Side-chain replacements in a minibinder against a bacterial EexN family lipoprotein

Target sequence: MKKICTLLMSIFILSACGEDTKSSDWWLNHPKEATEKYKECKKSGEDSVNCQNVKKVAGIIGRTYGPMLEILKAESAEYDKQHGLNR

Starting binder sequence: MVTRDEFFDLLNRFFVRVYDKGLSEDEAEEIADEYYAAFLTAENNGDPSAEFYYDELKEFVEQ

Folding the sequences together gives this model.
């Protein structure tokens, strides 16, 4: 049945109720949330299932969602600069 | 060796550049899924072929 956070409040609530795992499909349908999570993952170095799922589809989201595209373009331009590519 | 983060960054560059390659959204997603699955399988097994998948996609992206 449904999981209730009541028991978790007395043990390790930070680990159990902090963040639900979302599929890559969920992130595709929530581009604003995906963009914010992607930035968080890149800044923090977090290696969670959520970060793996959002990173897998960030490029797809960026094809139709401008704020994500701008982030990915900036990353691509920085990569090209560091590797001597002029794109 | 190629890390997961390096591979994800390559996939993102792939999607940024897909306009220039003339790929449809479905074609780009299929390529990304195939390379991602192949990379993870090789990484989990400690197989050096993970580097070949990275290099192969990188060559496509950087042309």
């Amino acid at each position: 049945m449904k999981k209730i956070c009541t028991l978790l409040m007395s043990i390790f609530i930070l680990s159990a109720c902090g963040e639900d795992t979302k599929s890559s499909d969920w992130w595709l349908n929530h581009p604003k949330e995906a963009t914010e999570k992607y930035k968080e993952c890149k800044k923090s170095g977090e290696d969670s299932v959520n970060c793996q799922n959002v990173k897998k589809v960030a490029g797809i989201i960026g094809r139709t969602y401008g704020p994500m595209l701008e982030i990915l373009k900036a990353e691509s331009a920085e990569y090209d600069k560091q590797h001597g590519l002029n794109r | 060796m190629v890390t997961r983060d390096e591979f994800f960054d390559l996939l993102n560059r792939f999607f940024v550049r897909v306009y220039d390659k003339g790929l449809s959204e479905d074609e780009a997603e299929e390529i990304a899924d195939e390379y991602y699955a192949a990379f993870l399988t090789a990484e989990n097994n400690g197989d050096p072929s993970a580097e070949f998948y990275y290099d192969e996609l990188k060559e496509f992206v950087e042309q």

The site on the target, a bacterial EexN family lipoprotein, was largely helical. It combined basic residues (Lys42, Lys55, Lys56, Arg63), a mostly nonpolar surface (Gly59, Ile60, Leu72) and a stretch bearing Glu75, Ser76 and Tyr79. The 63-residue starting binder met it mainly through helix 1, with support from helices 2 and 3. All structures and binding outcomes described here were computed, not measured.

For the F15S variant, predicted binding to the target was essentially unchanged. Phe15, in binder helix 1, had rested against target Gly59 and Ile60, whereas serine reached only Gly59, and binder Glu62 gained a contact with target Leu85. The aromatic ring therefore seemed dispensable. The starting design was retained.

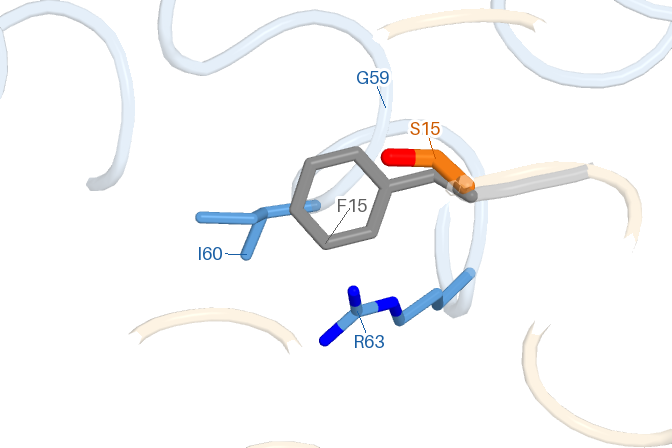
F15S, with the old side chain in gray, the new one in orange and target Gly59, Ile60 and Arg63 in blue. The close-ups each come from a single predicted structure, whose polar contacts are dashed; some don't hold up in repeat predictions, and the text doesn't count them.

Our model suggested that F15D with R17Y hindered recognition of the target. Before these helix 1 replacements, Phe15 touched target Gly59 and Ile60, and Arg17 had no consistent partner. The candidate could not be placed reliably on the target and was dropped. A carboxylate beside a nonpolar surface may have been costly, but neither replacement was tested alone.

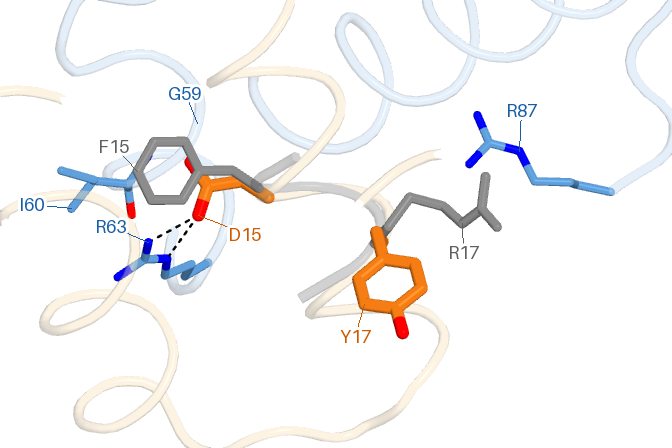
F15D and R17Y with target Gly59, Ile60, Arg63 and Arg87.

Carrying E62L, the binder was predicted to be far weaker than the starting design. Glu62, in binder helix 3, had hydrogen-bonded to target Tyr79, which a leucine side chain cannot do. A polar or acidic group may be needed here, although the rejected candidate gave no dependable bound structure to inspect.

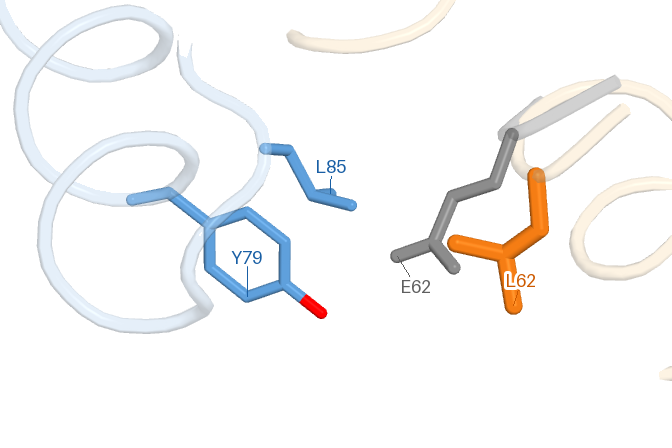
E62L with target Tyr79 and Leu85.

D9F with F15Y gave a better predicted binder, which became the best design so far. In helix 1, Asp9 had formed a salt bridge with target Lys42 but lay near the like-charged Glu75. Phenylalanine instead lay against target Glu75 and Tyr79. Tyr15 kept the contacts with target Gly59 and Ile60 and added Arg63, while binder Glu62 reached target Leu85. Relief of repulsion and new aromatic packing may both have helped, but the contributions were not separated.

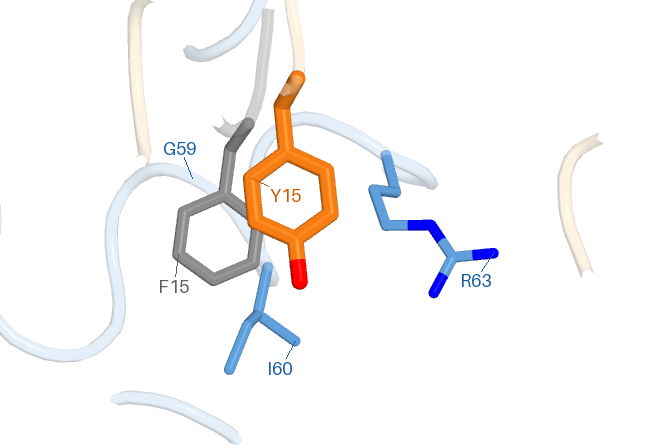
F15Y with target Gly59, Ile60 and Arg63.

The modelled interface after E62D was more stable, and the replacement was carried forward. Both glutamate and aspartate at this helix 3 position touched target Leu85. Aspartate holds the same charge on a side chain one methylene shorter, but the contacts did not explain its advantage.

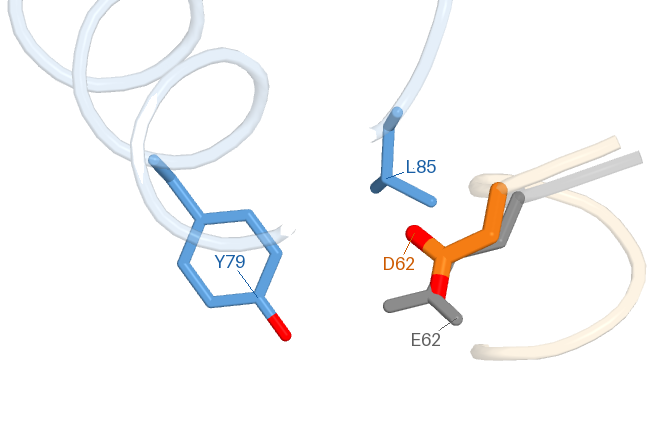
E62D with target Tyr79 and Leu85.

For the E29L variant, binding was expected to persist unchanged. Glu29, in binder helix 2, had formed a salt bridge with target Arg63, and leucine made no lasting contact. That ion pair apparently contributed little, as is common when water competes for the charges. Glu29 was kept.

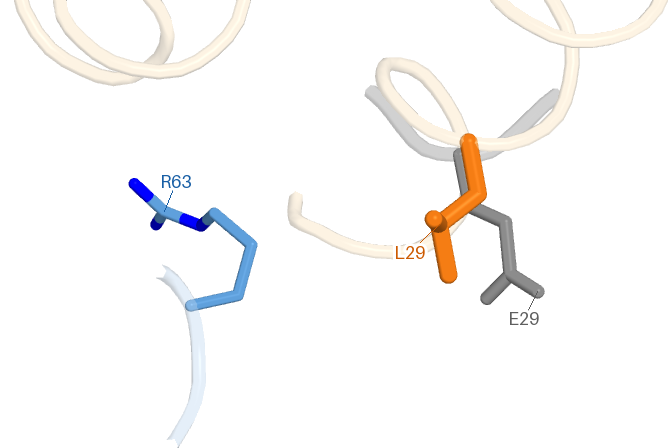
E29L with target Arg63.

Our model suggested that D5L impaired recognition of the target. In helix 1, the salt bridge from Asp5 to target Lys55 gave way to leucine packing against target Gln52. Binder Arg13 also lost its salt bridge to target Asp80 and gained a hydrogen bond to Tyr79. The new contacts seemingly did not repay the lost charge pairs, and Asp5 stayed.

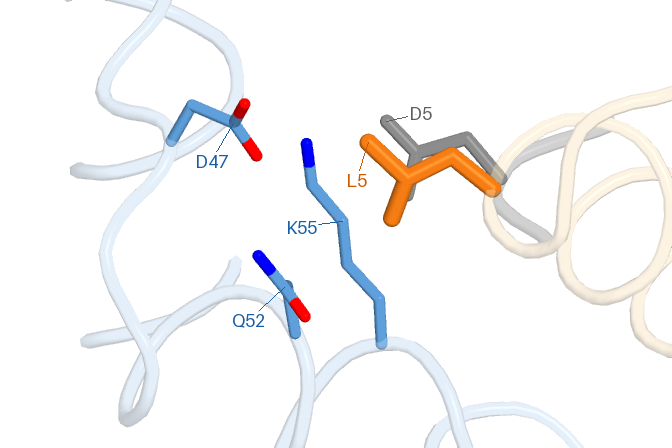
D5L with target Asp47, Gln52 and Lys55.

Carrying R4I and E25P, the binder was predicted to be stronger than the best design so far, and both replacements were adopted. Position 4, in helix 1, had no steady partner on the target before or after. In helix 2, Pro25 leaned against target Arg63, with which Glu25 had formed a salt bridge. Binder Tyr19 gained a hydrogen bond to the target Gly59 backbone and took over from Tyr15 against Arg63, while binder Phe8 picked up target Gln52. Proline can stiffen the start of a helix and may have favored this arrangement, though a role for Ile4 could not be excluded.

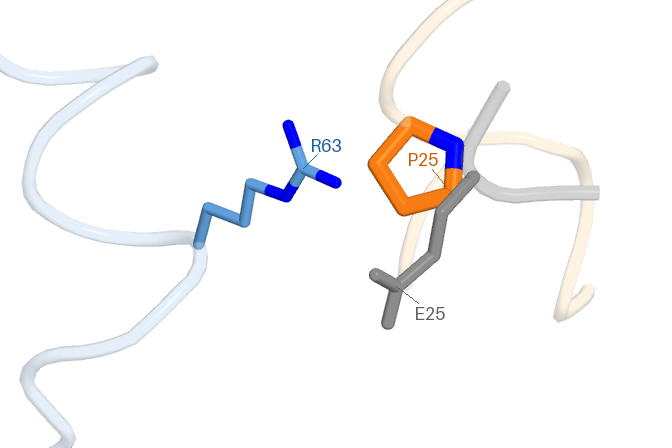
E25P with target Arg63.

R13V with Y15L gave a worse predicted binder and was discarded. In helix 1, Arg13 had lain against target Tyr79 and paired with Asp80, despite the nearby positive charge of target Arg87. Valine touched only target Ser76, and Leu15 kept target Gly59 but lost Ile60. Among other shifts, binder Arg17 took up target Asp80 and binder Leu10 reached Tyr79, apparently without compensating. Since serine had been tolerated at position 15, Arg13 seemed the likelier loss, but this was not isolated.

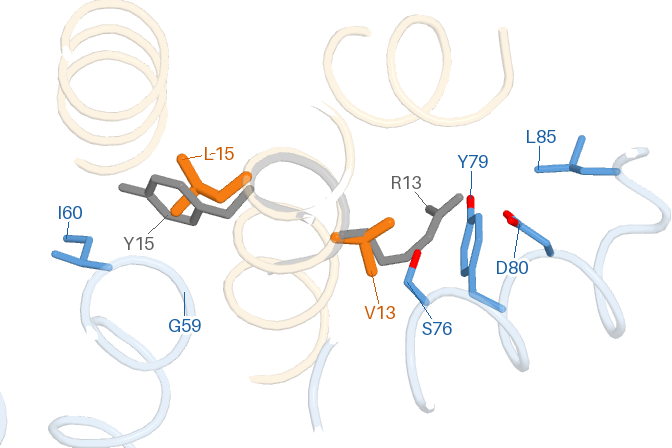
R13V and Y15L with target Gly59, Ile60, Ser76, Tyr79 and Asp80.

The interface after D62E, a reversal of the earlier helix 3 replacement, was predicted to be less stable. Either residue touched target Leu85 and made a backbone hydrogen bond to Arg87, but with glutamate the neighboring binder Val61 lost its own backbone bond to Arg87. The shorter side chain may have seated the helix end better, and Asp62 was retained.

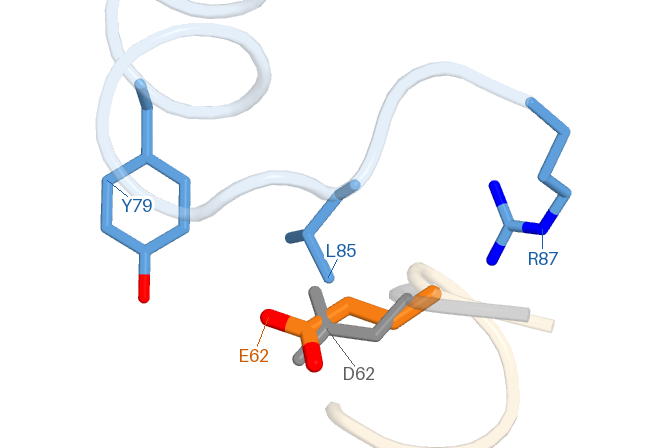
D62E with target Tyr79, Leu85 and Arg87.

For the variant with R13E and Q63F, predicted binding deteriorated sharply, and neither replacement was kept. Glu13 hydrogen-bonded to target Ser76 but gave up the contacts of arginine with Tyr79 and Asp80. At the binder's C terminus, Phe63 settled against target Tyr79, whereas Gln63 had made a backbone hydrogen bond to Arg87. Binder Val16 and Tyr19 also lost contacts. Reversing the charge that had complemented target Asp80 was a plausible cause, although Phe63 may have shared in it.

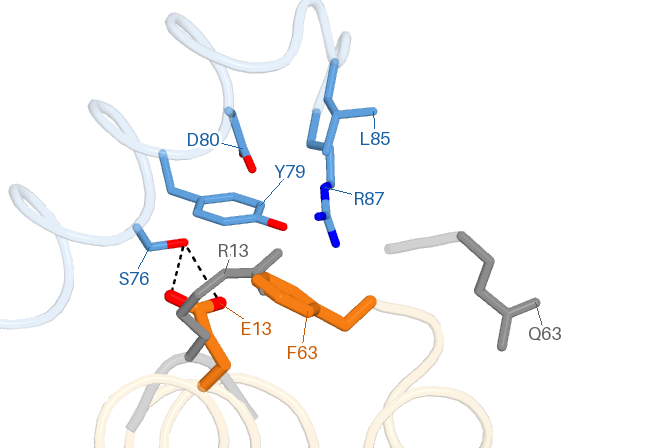
R13E and Q63F with target Ser76, Tyr79, Asp80 and Arg87.

Our model suggested that F8D with N12I hindered recognition, and this helix 1 pair was dropped. Phe8 had spanned target Gln52, Lys55 and Lys56, while aspartate touched only the lysines. Ile12 kept target Leu72 and added Tyr38 and Ala58, but lacked the hydrogen bond from Asn12 to the Gly59 backbone. Binder Tyr19 also lost its bond to target Gly59, and Val61 its bond to target Arg87. Leaving that backbone at Gly59 without polar partners may have been costly, as may removing the ring.

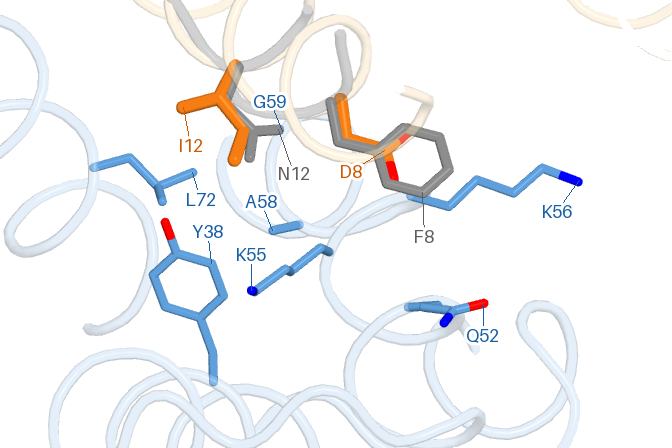
F8D and N12I with target Tyr38, Gln52, Lys55, Lys56, Ala58, Gly59 and Leu72.

Carrying F9V, the binder was expected to be much weaker than the best design so far. Phe9, in helix 1, had packed against target Tyr79, whereas valine merely grazed target Lys42. Binder Tyr19, Asp26 and Val61 lost polar links to target Gly59, Arg63 and Arg87, respectively. Such widespread losses suggested that the large ring helped position the whole binder. Phe9 was kept.

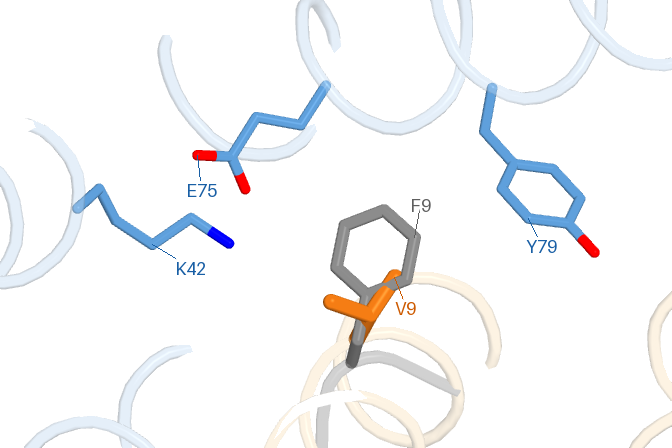
F9V with target Lys42, Glu75 and Tyr79.

Y19E brought no clear change in computed binding. Tyr19, in helix 1, had hydrogen-bonded to the target Gly59 backbone and touched Arg63 and Leu69, while glutamate found no stable partner. Salt bridges to target Arg63 and Asp80 also disappeared. New contacts from binder Asn12 to target Tyr38 and from binder Tyr15 to Arg63 may have compensated, but did not fully explain the tolerance. Tyr19 remained.

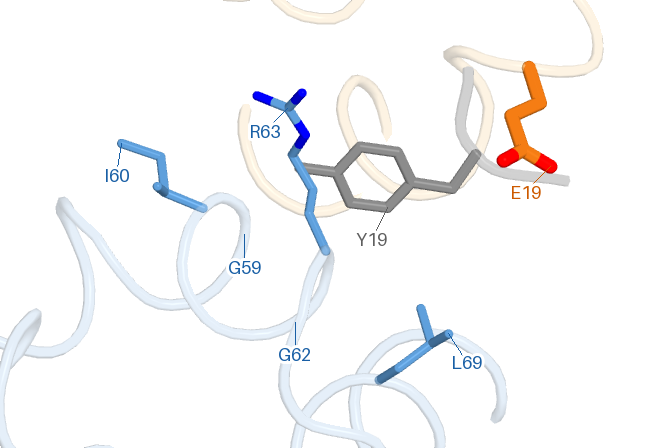
Y19E with target Gly59, Arg63 and Leu69.

The interface after V16Y was predicted to be far less stable. Val16, in helix 1, had nestled among target Leu72, Lys73 and Ser76, and with tyrosine no reliable binding arrangement emerged. The space was probably too tight for an aromatic ring, and valine was retained.

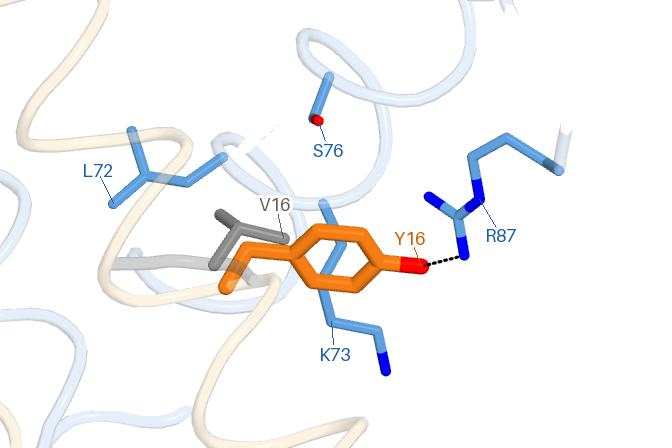
V16Y with target Leu72, Lys73, Ser76 and Arg87.

For the D20E variant, predicted binding improved, making it the best design so far. Neither residue at this helix 1 position made a persistent contact with the target, so the contacts offered no explanation. Glutamate favors helices more than aspartate does and may have steadied the binder itself.

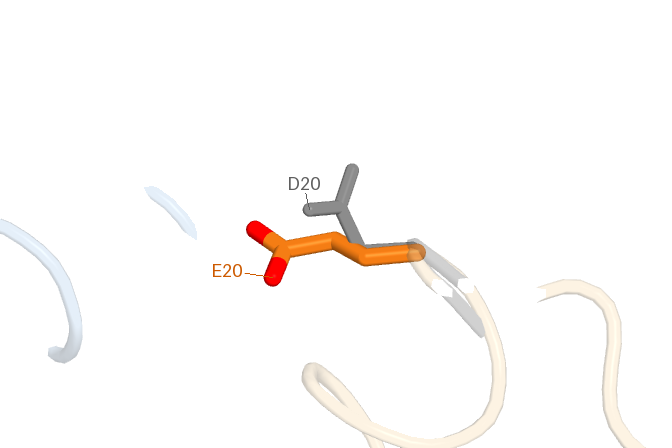
D20E, with no target residue near enough to be drawn.

Our model suggested that Q63A did not appreciably affect recognition. The binder's terminal residue kept its backbone hydrogen bond to target Arg87, which presumably did not require the glutamine side chain. Binder Asp5 lost its packing against target Lys55 without evident cost. The replacement was not adopted.

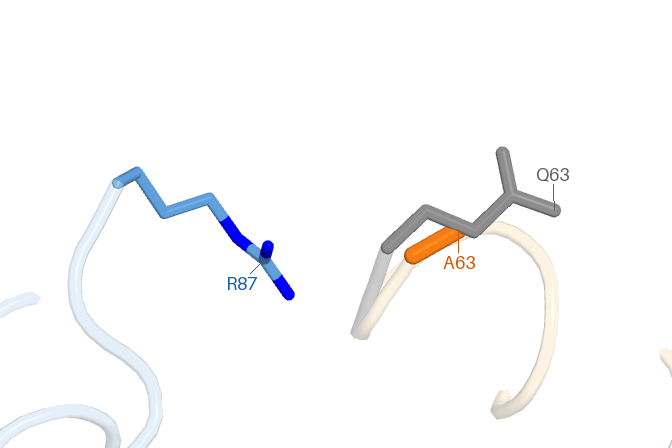
Q63A with target Arg87.

Carrying F8L and Q63A, the binder was predicted to be about as strong as the best design so far, which was retained. Leu8, in helix 1, covered target Gln52, Lys55 and Lys56 as phenylalanine had, and Ala63 kept the backbone bond to target Arg87. Binder Asp33 gained a salt bridge with target Lys56, while Asp5 again lost its packing against Lys55. As Q63A alone had been neutral, an aliphatic side chain appeared sufficient at position 8.

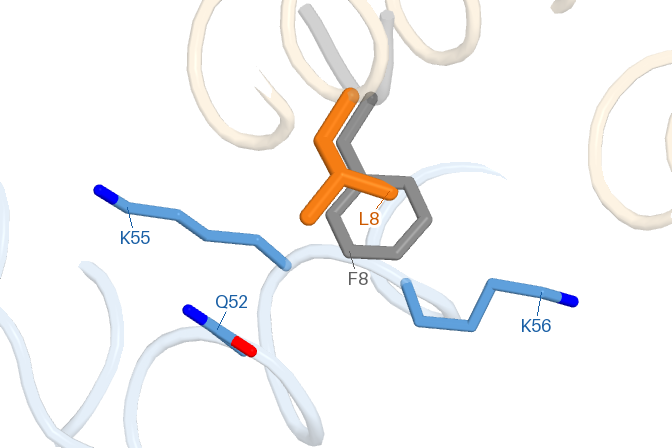
F8L with target Gln52, Lys55 and Lys56.

The best design overall carried R4I, D9F, F15Y, D20E, E25P and E62D. It was predicted to bind far better than the starting design, and its interface was modelled with confidence.

Final binder sequence: MVTIDEFFFLLNRFYVRVYEKGLSPDEAEEIADEYYAAFLTAENNGDPSAEFYYDELKEFVDQ

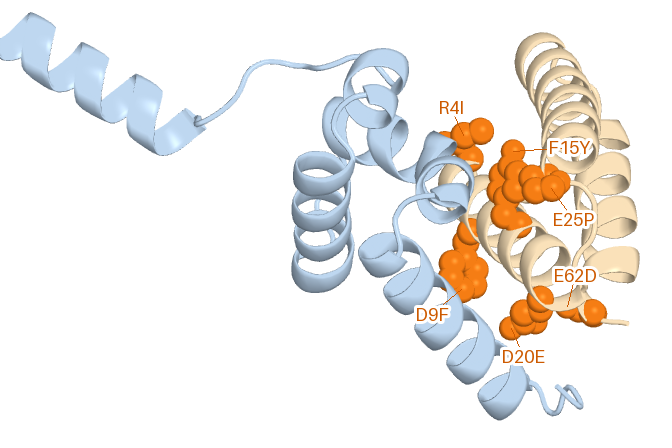
The final complex, with the target in pale blue, the binder in pale orange and side chains that differ from the start as orange spheres.

Taken together, the predictions favored an interface carried by binder helix 1. Single replacements supported a large aromatic residue at position 9 against target Tyr79, a compact nonpolar residue at 16 among target Leu72, Lys73 and Ser76, and an acidic residue at 5 facing target Lys55. Paired replacements pointed less firmly to arginine at 13 for target Tyr79 and Asp80, asparagine at 12 for the target Gly59 backbone, and phenylalanine or leucine at 8. In helix 3, aspartate at 62, beside target Leu85 and Arg87, was preferred to glutamate. Binder Glu20 was favored without a direct contact, as was Pro25 against target Arg63 when combined with Ile4. Binder positions 15, 19, 29 and 63 each tolerated a substantial change.

The predictions argued against shrinking binder position 9, placing a bulky ring at 16, or exchanging the acids at 5 and 62 for leucine. Less certainly, they also disfavored removing the positive charge at 13 or the polar side chain at 12.